The binder covers a patch of an archaeal nicotinamide-nucleotide adenylyltransferase where helices meet a long loop. Leucines and aromatic rings make up much of this surface, with charged side chains around them. Everything said here about binding, structures and outcomes alike, comes from computational prediction rather than measurement.

Target sequence: MKKTGDDILKKVGLYVGRFQPFHLGHLFAVKYALKRVDELIIVIGSSQKSHEPRHPFTTGERITMIVRSLEEEKIPRSSYLIVPVPDTEVHPTWVSLVEFMCPKFNIVFSNDPLTIRLMEESGYKVIQVPLKNREFLSGTEIRRRILKDLDWQSYVPAAVRDFIMEIDGCERIKVISKNND

Starting minibinder, 71 residues: MEVEKRLEEIAERAKLSEEELKEIFKKFLKDYQEEFKGLGFKIETFEDFKKQDEDFQDLVLRMFLNWLERN

Predicted starting complex, target first:
Amino acid sequence: MKKTGDDILKKVGLYVGRFQPFHLGHLFAVKYALKRVDELIIVIGSSQKSHEPRHPFTTGERITMIVRSLEEEKIPRSSYLIVPVPDTEVHPTWVSLVEFMCPKFNIVFSNDPLTIRLMEESGYKVIQVPLKNREFLSGTEIRRRILKDLDWQSYVPAAVRDFIMEIDGCERIKVISKNND
Amino acid sequence: MEVEKRLEEIAERAKLSEEELKEIFKKFLKDYQEEFKGLGFKIETFEDFKKQDEDFQDLVLRMFLNWLERN
């Protein structure tokens, strides 16, 4: 028996970030999204970049940060998928690349104005995460605090803190910044 | 998880009495109130914090625990 319009389709969300590094604002967004969808695709943008001042960590390291943080949260592995997506030469083709590389998704979670615009122009519903101005809780600020030997540890999941220390990531950031000046 | 239980667990981990930890947490909330306001959350007192959404409470408690372990 078919029920037109009554079937509840599986809701698949998409959340994009660079995760340089994965921080508590990102964790908040992932948990917010998972309350509203059955599965979440976490897209790692600029996946080809690493060992640069603005992109110190490799994709594999960023995946590790996310996986360990979500394990710490006891979030089932079956509830999310991590998909690296590289940059495109032409920004308007980026949504097509995401669609090509990802399983089908229905709802986008983002506070990035460009991502919101591109996804809405492509016909997606975009839900903004209820964290407003995140200047103090951003990848840029965390990397700055590392460079200045300030408290950065309060702004990331414990698993990310431990992993960055495990790989000597603070020294990497300092060396990269020095060599690129 | 209930805020009081989270704070009790943090107090045990930090080897502080619940009263001592709660006073430290209140100071933390006050010291960071401009940051939280920037995120869209007005928190001046512990009672303000208890009224917040569970997801935001979790964010703040994680920041607090990591801050304690560093300091």

The binder presents helix 2 to the target's 131–137 loop and helix 4 to the neighbouring helices. Each round makes substitutions in the incumbent, the best binder so far.

## Round 1: D55Y+N66S+R70L

Binder D55 and R70 form salt bridges with target K35 and D151, while N66 hydrogen-bonds to target R161 and the backbone of Q153 and V156. Replacing all three is predicted to diminish binding sharply. The variant cannot be placed reliably, perhaps because several polar anchors go at once.

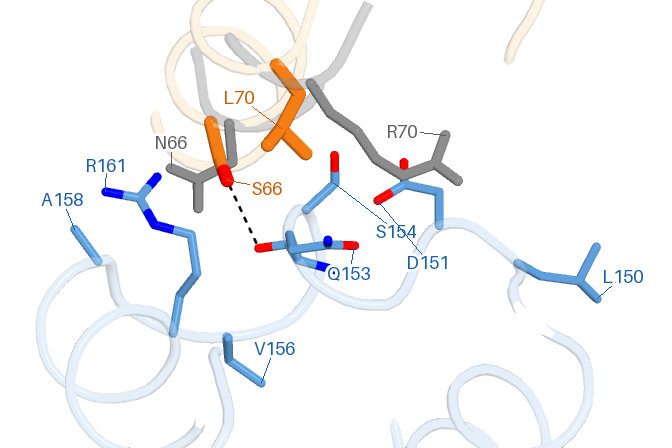
N66S+R70L near target D151, Q153, V156 and R161, with old side chains gray, new ones orange and target residues blue. The close-ups each come from a single predicted structure, whose polar contacts are dashed; only those that persist from model to model count as bonds in the text.

## Round 2: Y32F+L39G+L59M

Binder Y32 grazes target D151 and Y155, L39 lies against target L131, R134 and F136, and L59 rests on target L24, F28 and L137. Predicted affinity decreases. M59 keeps the same partners and F32 settles onto Y155, but G39 hardly reaches the loop, and the backbone hydrogen bonds to target K132 and N133 disappear. Losing L39 is the likeliest cause, though it is not isolated.

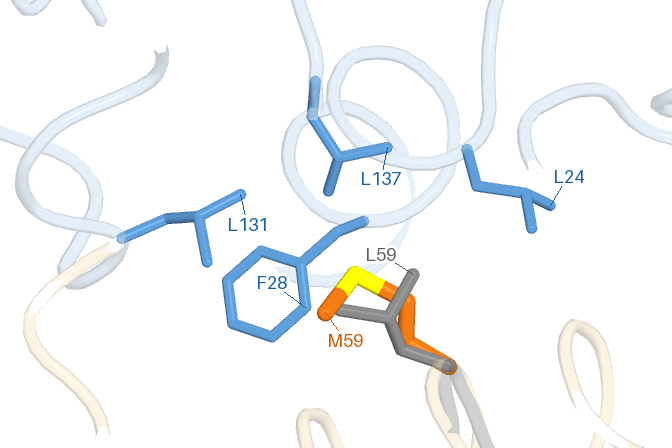
L59M among target L24, F28, L131 and L137.

## Round 3: M63A

Binder M63 sits among target L24, F136 and Y155. Trimming it to alanine is predicted to diminish binding. A63 only brushes L24 and S154, and binder L59 loses target L137, suggesting that a methyl group leaves this hydrophobic space underfilled.

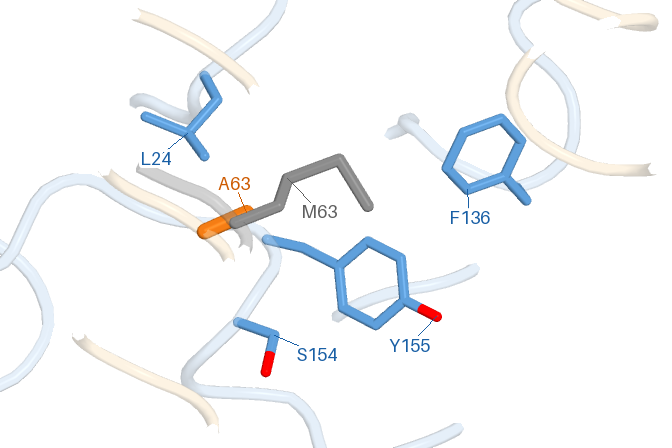
M63A beside target L24, F136, S154 and Y155.

## Round 4: F36I+D58E+R62N

Binder F36 skims target F136, while D58 and R62 pair with target K31 and E73. Predicted affinity decreases steeply. No dependable complex emerges; disturbed salt bridges or altered packing within the binder could be responsible.

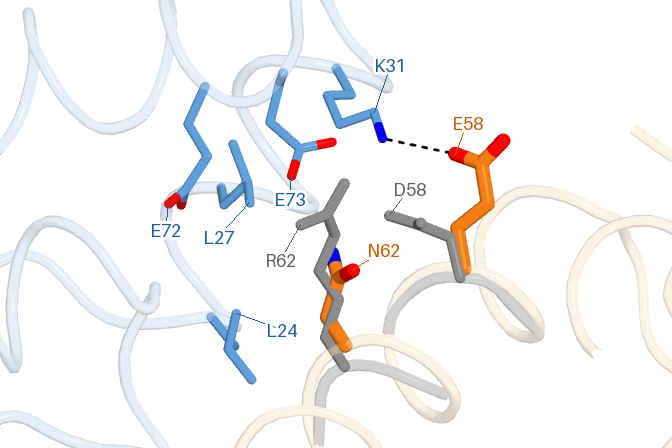
D58E+R62N near target L24, K31 and E73.

## Round 5: L39F+L59W+R62N

Binder L39 holds the target loop, L59 contacts target L24, F28 and L137, and R62 meets target L24 and E73. Together the substitutions are predicted to diminish binding greatly. The binder's placement becomes uncertain, possibly because the rings are too bulky for the leucine sites.

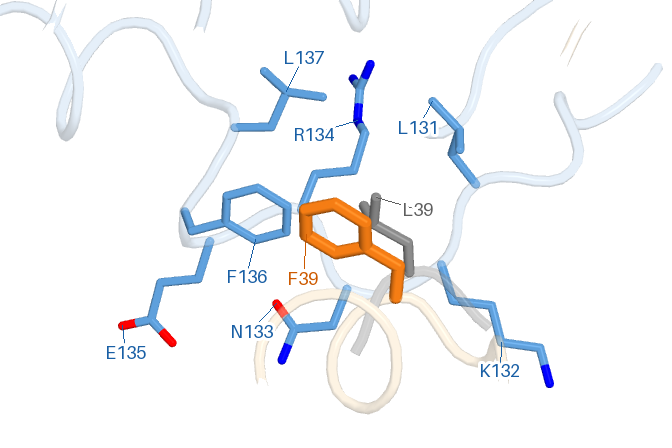
L39F, laid onto the earlier design's pose, by target L131, R134 and F136.

## Round 6: E35W

Binder E35 leans on target F136 and has no salt bridge. With tryptophan, predicted affinity increases, and this variant becomes the incumbent. W35 contacts target F136, L137 and Y155 and hydrogen-bonds to the F136 backbone. This largely nonpolar patch probably suits an indole better than a carboxylate.

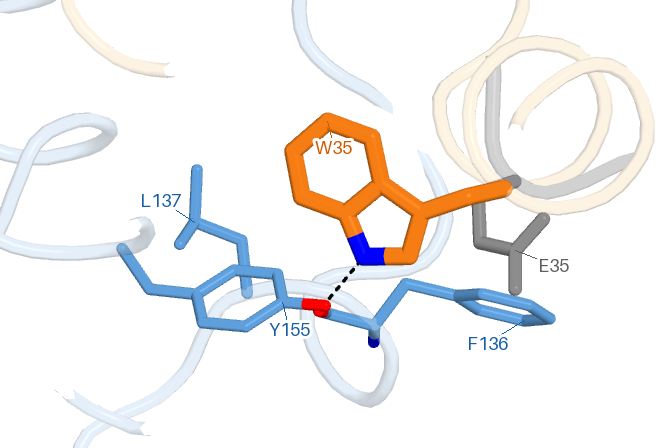
E35W against target F136, L137 and Y155.

## Round 7: L39I+M63Y+N66Y

Binder L39 now touches target L131, F136 and L137, M63 lies on target S154 and Y155, and N66 hydrogen-bonds to target V156 and R161. A large decrease in predicted affinity follows. There is no trustworthy model to inspect, but two tyrosines may crowd helix 4 off the surface.

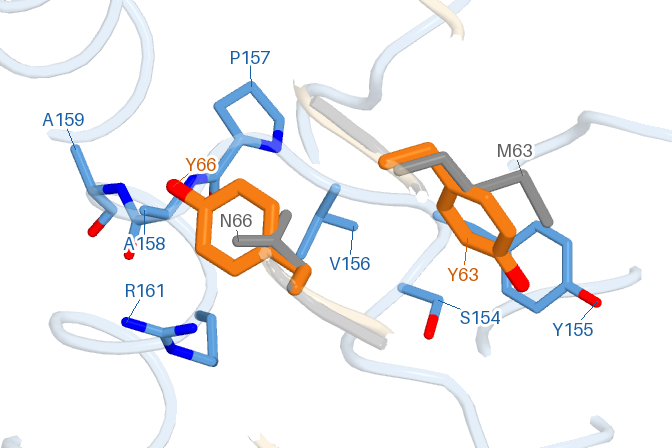
M63Y+N66Y, laid onto the earlier design's pose, near target S154, Y155, V156 and R161.

## Round 8: D55A+D58Y+M63L

Binder D55 and D58 pair with target K35 and K31, and M63 contacts target S154 and Y155. This set is predicted to diminish binding severely, leaving the pose unresolved. Removing both acids opposite the lysines may be costly, although the branched leucine could also contribute.

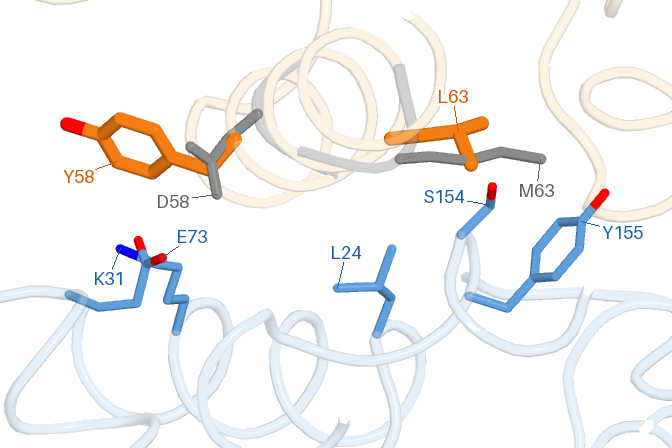
D58Y+M63L near target L24, K31, E73 and Y155.

## Round 9: Y32F+D55L+R62D

Binder Y32 lightly touches target D151 and Y155, D55 rests on target F28 while pairing with K35, and R62 bridges to target E73. The combination is predicted to boost binding, and all three substitutions join W35 in the incumbent.

L55 spreads across the target's F28, K31, Y32 and K35, whose rings and lysine methylenes suit a nonpolar partner. F32 still only grazes Y155, and D62 keeps a contact with target L24 but faces the like charge of E73. Better packing at 55 plausibly outweighs the lost salt bridges, though no variant tests it alone.

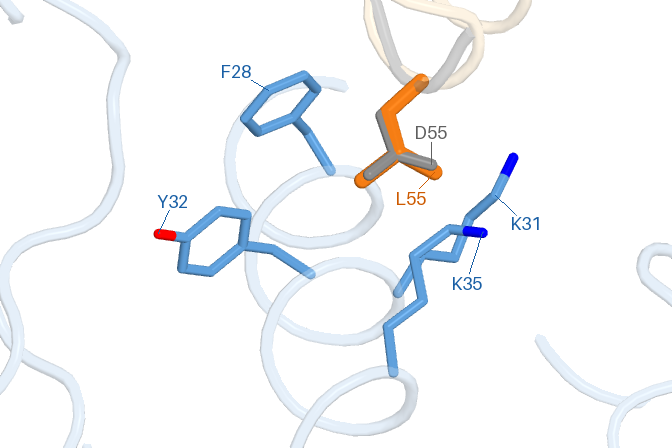
D55L against target F28, K31, Y32 and K35.

## Round 10: A14H+W35P+G38D

Binder A14 has no lasting target contact, W35 covers target F136, L137 and Y155, and G38 skims target K132, N133 and F136. Predicted affinity increases, so all three are carried forward.

D38 hydrogen-bonds to target N133 and the E135 backbone and lies along both residues and F136, despite the nearby charge of E135. P35 retains F136 and Y155, while H14 makes no steady contact. Binder F32 now presses on target S154 and Y155, and E34 on F136. Helix 2 appears to sit more snugly as a whole.

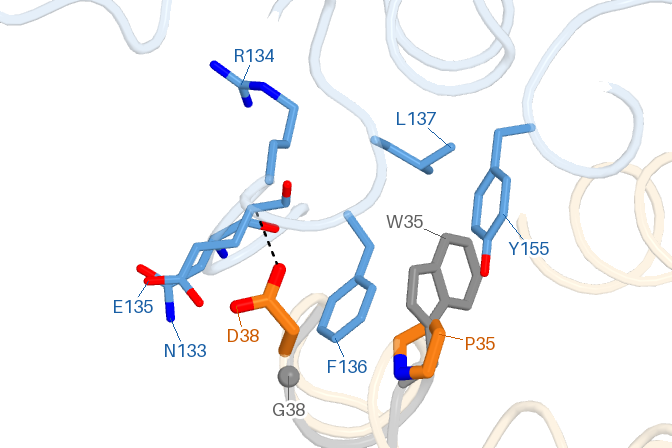
W35P+G38D beside target N133, E135, F136 and Y155.

## Round 11: W67Y

Binder W67 makes only glancing contact with target D151 and S154. Tyrosine is predicted to diminish binding. Y67 still brushes S154, and nearby polar contacts are both gained and lost, so the interface offers no clear explanation.

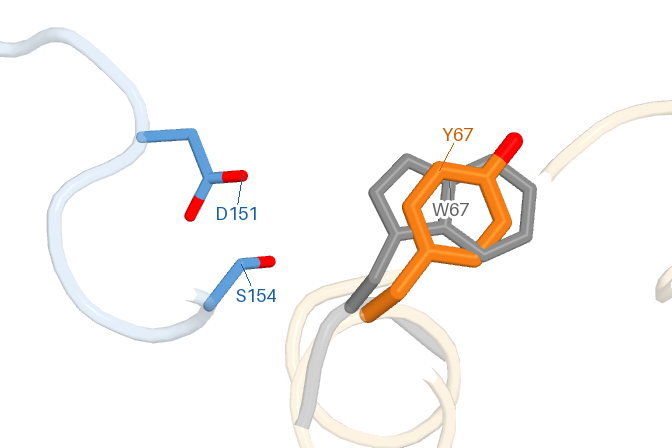
W67Y near target D151 and S154.

## Round 12: D38A+L39K+R70D

Binder D38 and L39 hydrogen-bond to the target loop, with L39 also against target L131 and L137; R70 rests on target D151 and Q153. Predicted affinity decreases drastically, and no credible pose remains. Each change could hurt: alanine removes a polar side chain, lysine brings charge among leucines, and aspartate would face another acid.

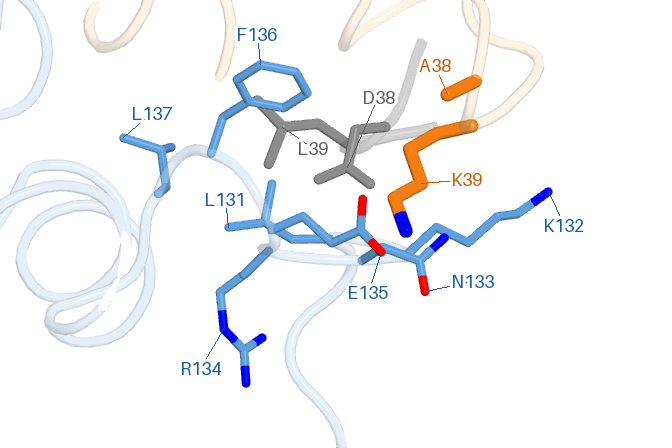
D38A+L39K, laid onto the earlier design's pose, along target L131, N133, E135 and L137.

## Round 13: F32L+E34K+D62P

Binder F32 contacts target S154 and Y155, E34 target F136, and D62 target L24. These substitutions are predicted to diminish binding strongly. The binder shifts: L32 keeps only Y155, K34 disengages, and D38 and L39 lose part of their hold on the loop. P62 still meets L24, but a proline here may distort helix 4.

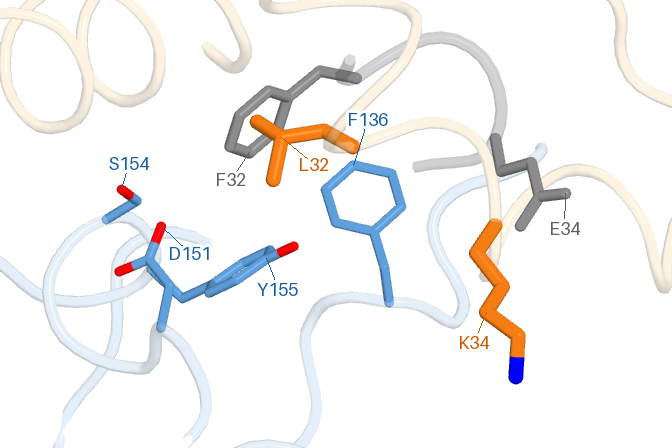
F32L+E34K near target F136, S154 and Y155.

## Round 14: M63V

In the incumbent, M63 spans target L24 and Y155. With valine, predicted affinity decreases. V63 loses both and rests on target S154 instead. Like alanine, it seems too short to reach the hydrophobic partners.

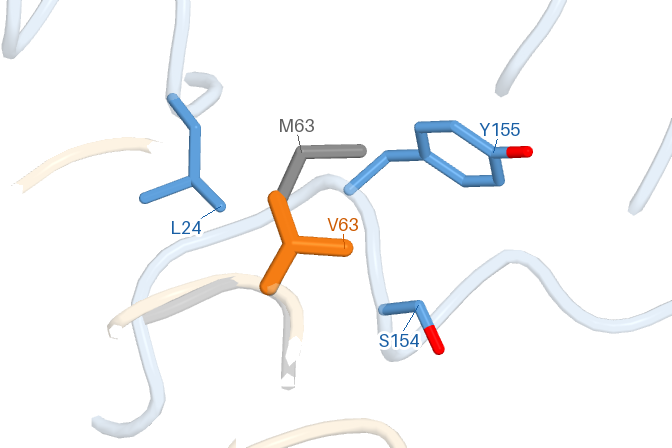
M63V beside target L24, S154 and Y155.

## Round 15: E69D

Binder E69 forms a salt bridge with target R161. Shortening it leaves predicted affinity essentially unchanged, and the incumbent keeps glutamate. D69 makes the same bridge, so either length apparently serves.

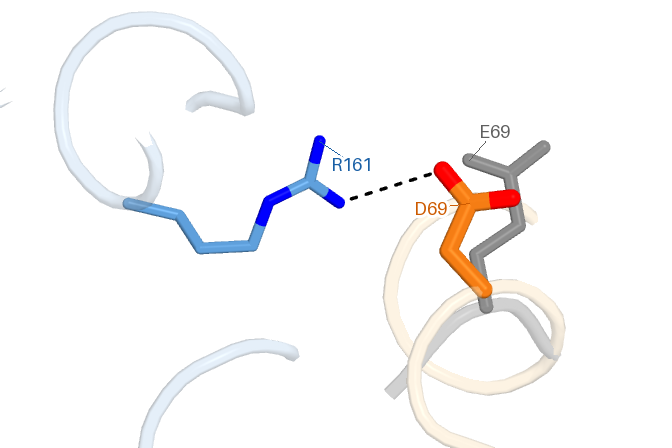
E69D opposite target R161.

## Round 16: P35W

Binder P35 lies against target F136 and Y155. Restoring tryptophan is predicted to diminish binding markedly. W35 adds target L137, but binder F32 and E34 lose their packing against the target. Tryptophan improved on glutamate in an earlier background; with the present neighbours, its bulk probably prevents the close seating that proline allows.

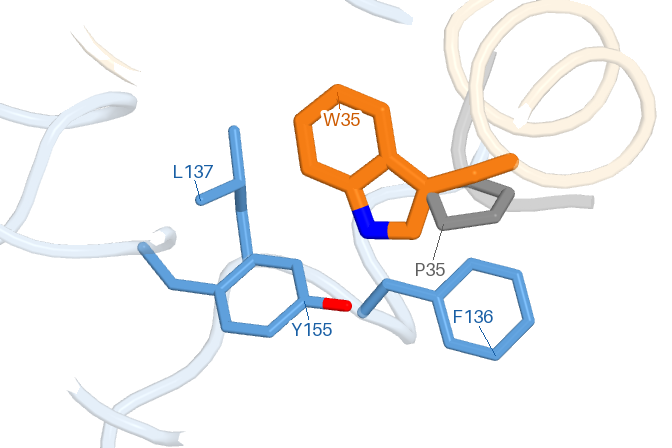
P35W against target F136, L137 and Y155.

## Round 17: L39I+F41W+D62E

Binder L39 and F41 share target L131, while D62 touches target L24 near E73. Predicted affinity decreases greatly, with no reliable placement. Reshaping both partners of L131 may spoil the fit, but the three effects cannot be separated.

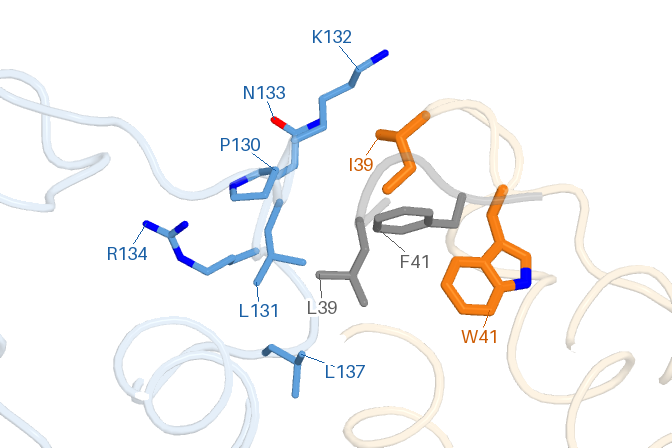
L39I+F41W, laid onto the earlier design's pose, around target P130, L131, K132 and L137.

## What the target asks of a binder

The best design is the one from round 10, which differs from the start by A14H+Y32F+E35P+G38D+D55L+R62D. Its predicted affinity is far higher than the starting binder's, and its interface is modelled with confidence.

Final sequence: MEVEKRLEEIAERHKLSEEELKEIFKKFLKDFQEPFKDLGFKIETFEDFKKQDELFQDLVLDMFLNWLERN

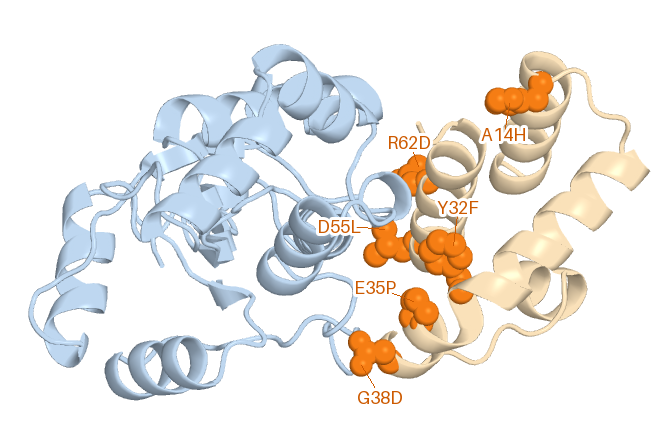
The final complex, with the target pale blue, the binder pale orange and side chains that differ from the start as orange spheres.

On binder helix 2, the predictions favor a close fit to the target loop and Y155: phenylalanine at 32, compact proline at 35, hydrogen-bonding aspartate at 38 and leucine at 39, with F41 alongside on target L131. Of these, only position 35 is tested alone.

On helix 4, they favor leucines at 55 and 59 over target F28 and its neighbours, and a long nonpolar methionine at 63 reaching target L24 and Y155. Polar contacts flank this core: binder D58 with target K31, N66 with the target's V156 backbone, and either acid at 69 with target R161. Tryptophan is preferred to tyrosine at 67 despite its scant contact.

The predictions argue against shortening residue 63 or putting tryptophan at 35 once helix 2 is closely seated. Less certainly, since these changes come only in combinations, they also discourage replacing L39, adding large rings at 59, 63 or 66, and placing proline within helix 4.